Biochemist: The target is a DUF2383 domain-containing protein, and the binder is a nanobody.

Target sequence: MDKNEALIQEVYKNTKMGGDSIIDLIDRANDPKFRSEMTSELESYRRFSEEASRRLQERGLKPTELTATAKMGAKLGMAFNTLLDTTTSHLAELMINGATMGIIDLEKKLNDGTYSCDAKNLAEDVLKFEKSTVERLGEFL

Starting nanobody: QVQLVETGGGLVQPGGSLRLSCTASGFTVSNNNMTWYRQAPGKQRELVAVIIGKTGSTNYTDSVRGRFTISRDNTKNMVYLQMNSLKPEDTAVYYCNVLESDSWGQGTQVTVSS

Where is the site?

Structural biologist: It is a mostly helical surface, where the target's Ile96, Thr100, Ile103, Ile104 and Val134 lie among charged residues such as Glu93, Glu107, Lys131 and Glu135. The nanobody meets it with CDR2, CDR3 and part of its framework. All structures and binding effects here come from computation, not measurement. Numbering is sequential along each chain.

Biochemist: What does S57R do?

Structural biologist: Ser57, in the binder's CDR2, hydrogen-bonds to target Glu93. The variant is predicted to bind far worse than the starting design. No reliable pose emerges, but arginine may be too long for this spot, despite a charge that complements glutamate.

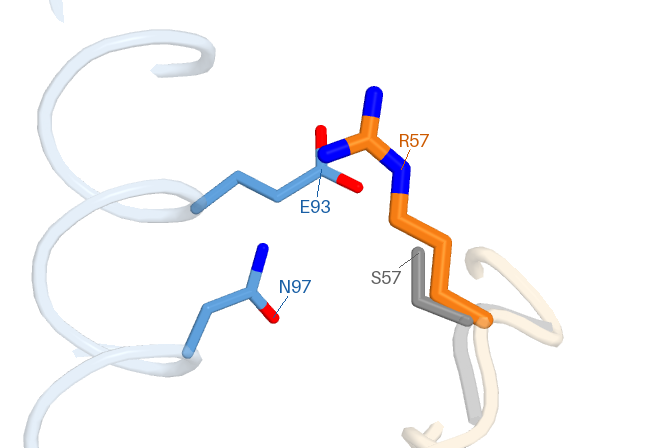
S57R laid onto the earlier pose, with the old side chain gray, the new one orange, and target Glu93 and Asn97 blue. Only one of the repeated predictions is pictured each time, with dashes for its possible hydrogen bonds; some don't hold up in repeat predictions, and the text doesn't count them.

Biochemist: And I52F together with N59E?

Structural biologist: In CDR2, Ile52 rests against target Ile96, and Asn59 against target Ile104. The pair is predicted to destabilize the complex greatly, leaving its geometry uncertain. The ring might crowd the helix, or the new charge might sit badly beside a nonpolar surface; I can't separate the two.

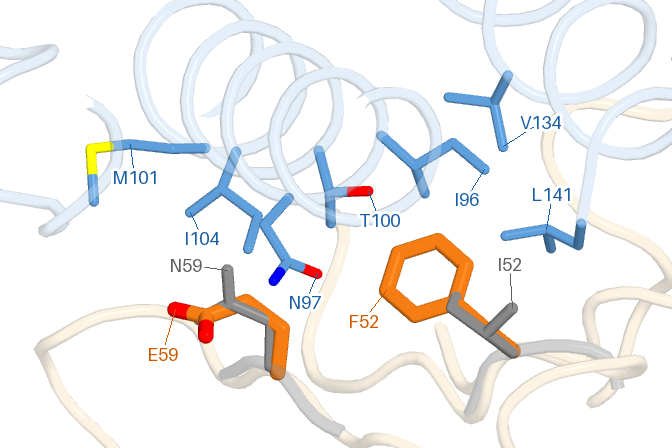
I52F and N59E on the earlier pose, with target Ile96, Thr100, Ile104 and their neighbours.

Biochemist: What about T55S?

Structural biologist: Thr55 of CDR2 lies against target Glu93 and Leu141. Serine gives a predicted gain, so this variant becomes the incumbent, the design that further substitutions build on and are compared with. Lacking threonine's methyl group, it only grazes those residues, and the contacts don't explain the improvement.

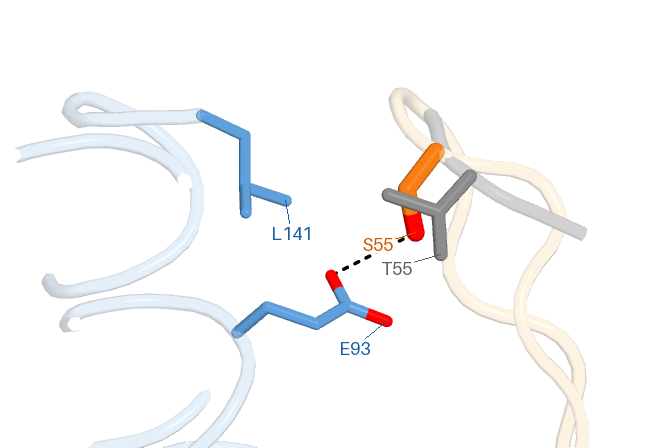
T55S beside target Glu93 and Leu141.

Biochemist: How does S55N with S57D fare?

Structural biologist: Binder Ser55 makes those light contacts, while Ser57 hydrogen-bonds to target Glu93. Predicted binding is sharply reduced, and the nanobody can't be placed reliably. Repulsion between aspartate and Glu93 is plausible, although the asparagine could also contribute.

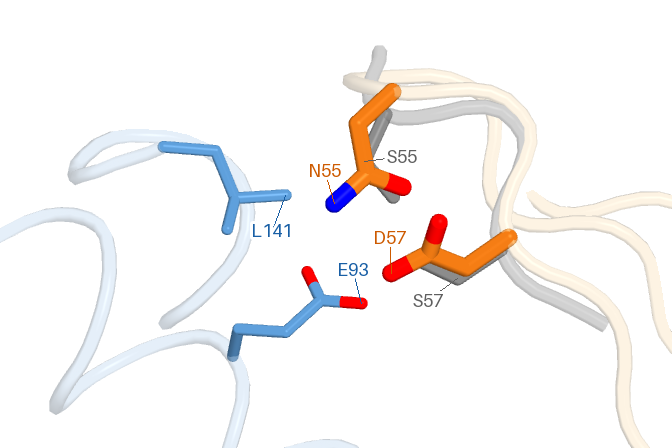
S55N and S57D on the earlier pose, with target Glu93 and Leu141.

Biochemist: What happens with N32W, in CDR1?

Structural biologist: Asn32 has no lasting contact with the target. Tryptophan there brings a large predicted loss. Without a dependable pose, I can only suggest that its bulk disturbs the loop or obstructs the approach to the target.

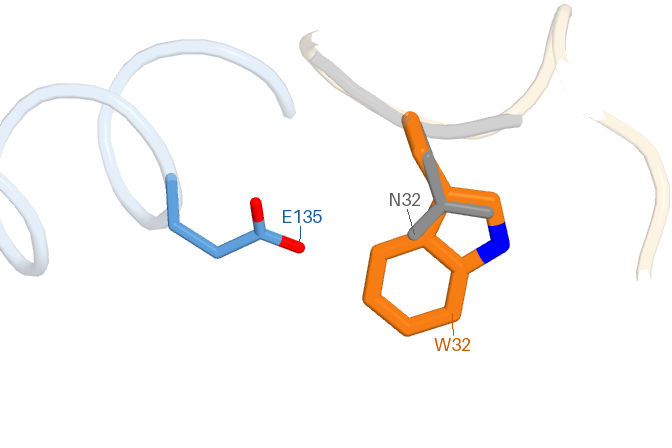
N32W on the earlier pose, with target Glu135.

Biochemist: And V50L?

Structural biologist: Val50, in CDR2, just brushes target Thr100. Leucine is predicted to strengthen binding and joins Ser55 in the incumbent. It packs against Thr100, probably because the extra carbon helps span a gap. Elsewhere, binder Asn59 gains a hydrogen bond to target Asn97, and framework Thr61 settles against target Ile104.

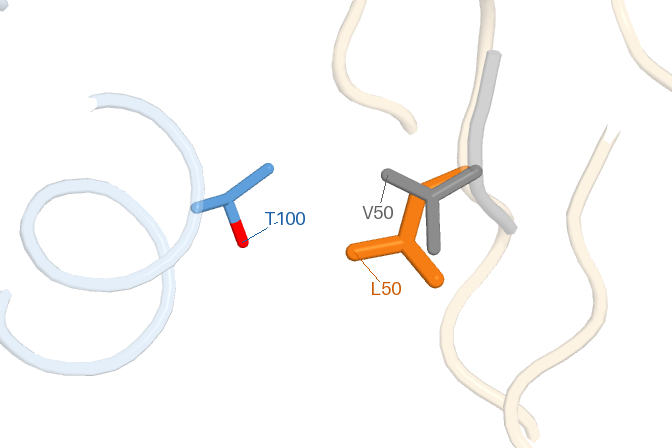
V50L beside target Thr100.

Biochemist: What does L99G do in CDR3?

Structural biologist: Leu99 sits against target Lys131 and Val134. With glycine, the nanobody is predicted to bind much worse and has no well-defined placement. Removing the side chain likely gives up hydrophobic contact with the valine and the lysine's carbon chain, and may loosen the loop.

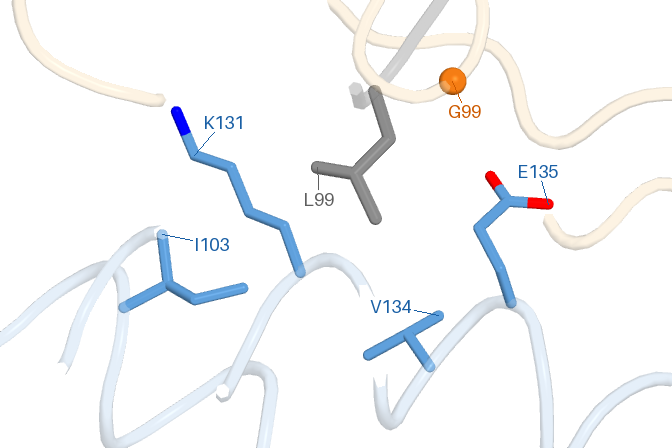
L99G on the earlier pose, with target Ile103, Lys131, Val134 and Glu135.

Biochemist: How about S57I?

Structural biologist: Binder Ser57 still hydrogen-bonds to target Glu93. The substitution is predicted to weaken binding severely. Isoleucine touches Glu93, but its side chain cannot hydrogen-bond, and pressing a larger, nonpolar group against a carboxylate is probably costly.

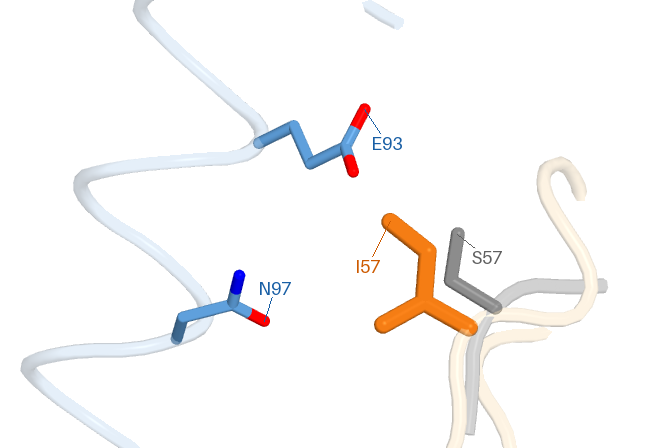
S57I beside target Glu93 and Asn97.

Biochemist: And V98W?

Structural biologist: Val98, in CDR3, makes no consistent contact with the target. Tryptophan is predicted to stabilize the complex and is carried forward with Leu50 and Ser55. It makes no consistent contact either, so the interface offers no direct explanation. It might support the loop's shape from within the nanobody.

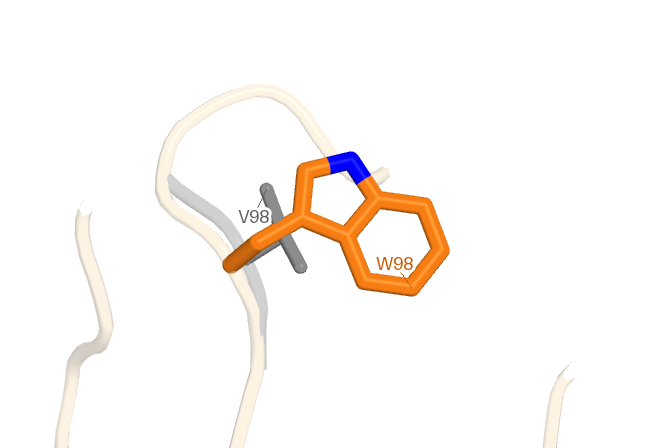
V98W, with no target residue near enough to draw.

Biochemist: What comes of L99Y?

Structural biologist: Binder Leu99 remains against target Lys131 and Val134. The predicted loss is large, and no trustworthy pose results. Since glycine and tyrosine both fare badly, I infer that this patch suits a medium-sized aliphatic side chain.

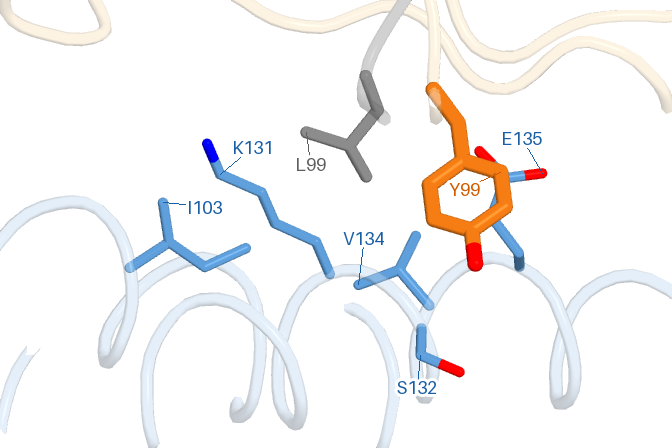
L99Y on the earlier pose, with target Ile103, Lys131, Ser132, Val134 and Glu135.

Biochemist: What about N33K?

Structural biologist: In the incumbent, Asn33 of CDR1 hydrogen-bonds to target Glu135. Predicted binding is greatly reduced with lysine, and the arrangement of the complex is unclear. A salt bridge needs suitable geometry as well as opposite charges, and lysine may overshoot a partner that asparagine reaches comfortably.

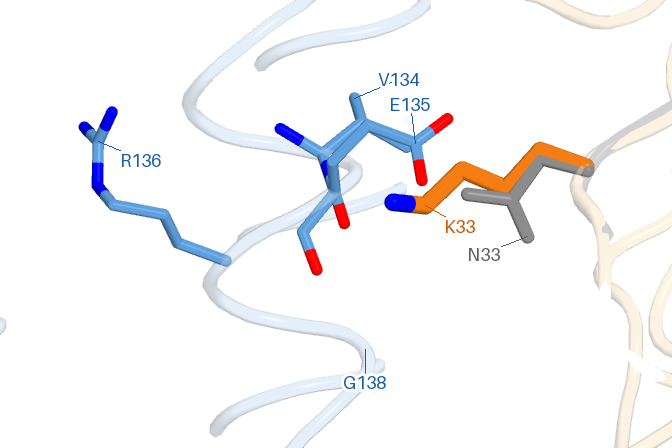
N33K on the earlier pose, with target Val134, Glu135, Arg136 and Gly138.

Biochemist: And N33L?

Structural biologist: This replaces the same hydrogen-bond partner of target Glu135. It too is predicted to bind far worse, again without a reliable pose. Leucine is close to asparagine in size, which suggests that the polar amide itself matters.

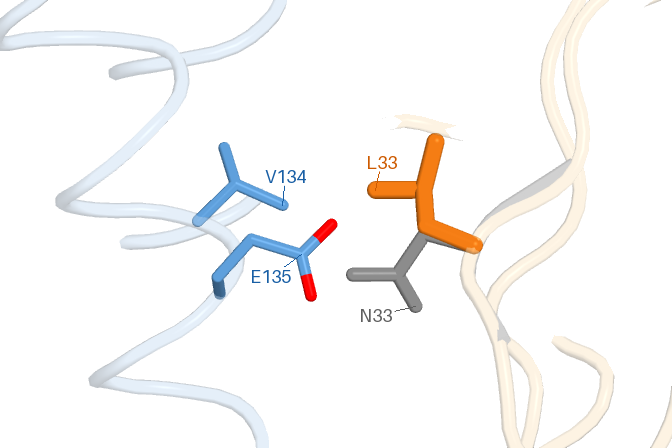
N33L on the earlier pose, with target Val134 and Glu135.

Biochemist: How does E100S fare?

Structural biologist: Glu100, in CDR3, contacts target Lys131, Ser132 and Glu135, putting two negative charges close together. Predicted binding is essentially unchanged, so the incumbent keeps Glu100. Serine hydrogen-bonds to Glu135 and removes the like-charge pairing, but the lost packing may cancel those benefits.

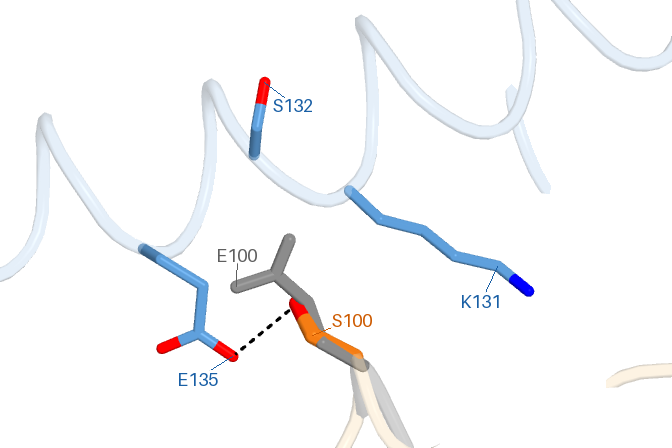
E100S beside target Lys131, Ser132 and Glu135.

Biochemist: What does S55G do?

Structural biologist: In the current incumbent, Ser55 hydrogen-bonds to target Glu93. The variant is predicted to bind about as well, and serine stays. Glycine has no persistent target contact, and binder Ser57 also loses its bond to Glu93, while binder Lys54 gains one to the backbone of target Leu141, perhaps compensating. So the losses at position 57 probably involve more than a missing hydrogen bond.

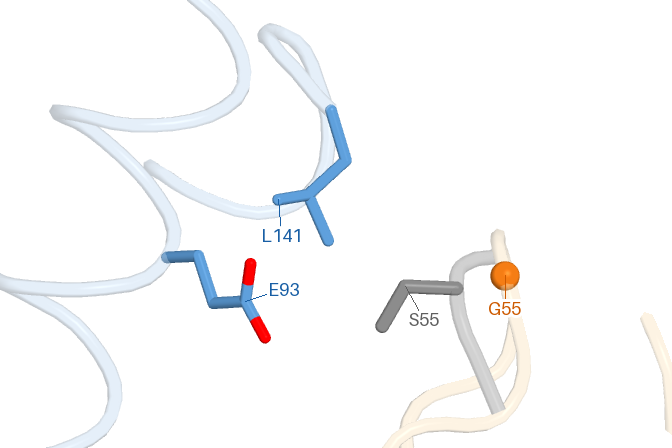
S55G beside target Glu93 and Leu141.

Biochemist: And S55T with N59I?

Structural biologist: Binder Ser55 bonds to target Glu93, while binder Asn59 hydrogen-bonds to target Asn97 and touches Thr100. Predicted binding is improved, and both substitutions are kept. Thr55 now leans on Leu141, and Ile59 on Asn97 and Thr100. Added packing may outweigh the two lost hydrogen bonds, but neither substitution is tested alone in this background, so neither can take the credit.

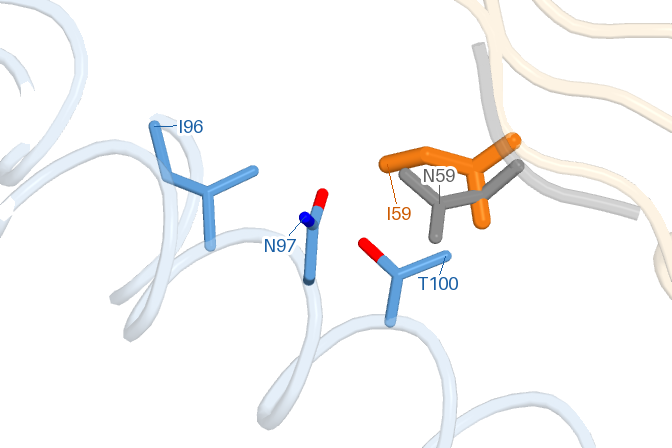
N59I beside target Ile96, Asn97 and Thr100.

Biochemist: Which design is best overall?

Structural biologist: That variant, which is predicted to bind far better than the start. It carries V50L, N59I and V98W, with position 55 back at its original threonine, and its interface is modelled with confidence.

Final nanobody: QVQLVETGGGLVQPGGSLRLSCTASGFTVSNNNMTWYRQAPGKQRELVALIIGKTGSTIYTDSVRGRFTISRDNTKNMVYLQMNSLKPEDTAVYYCNWLESDSWGQGTQVTVSS

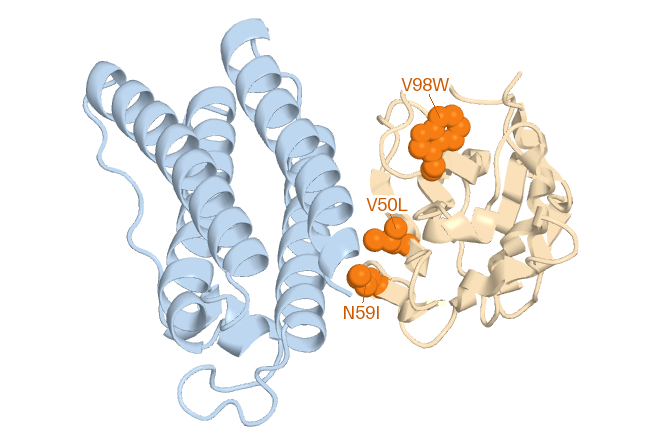
The whole final complex, with the target pale blue, the binder pale orange, and side chains that differ from the start as orange spheres.

Biochemist: So what does this target want from a binder?

Structural biologist: The predictions favor medium-sized aliphatic side chains against its helices: binder Leu50 on target Thr100, and binder Leu99 on target Lys131 and Val134. Binder Ile59, on target Asn97 and Thr100, is favored in combination with Thr55. Tryptophan is preferred to valine at binder position 98, apparently for an indirect reason.

Beside the target's glutamates, they favor compact, neutral, polar residues, with binder Ser57 facing Glu93 and binder Asn33 facing Glu135. Binder positions 55 and 100 are more forgiving, accepting glycine and serine respectively.

The framework also carries much of the modelled interface, though no variant tests it. Its Tyr37 hydrogen-bonds to target Glu107 and Lys131, and its Lys43, Gln44 and Glu46 to target Asn111. Its Leu47 and Thr61 cover target Ile104.

The predictions argue against arginine or isoleucine at binder position 57, lysine or leucine at 33, glycine or tyrosine at 99, and tryptophan at 32. I52F with N59E, and S55N with S57D, are disfavored as pairs. Next to this target's acidic residues, fit appears to count for more than an opposite charge.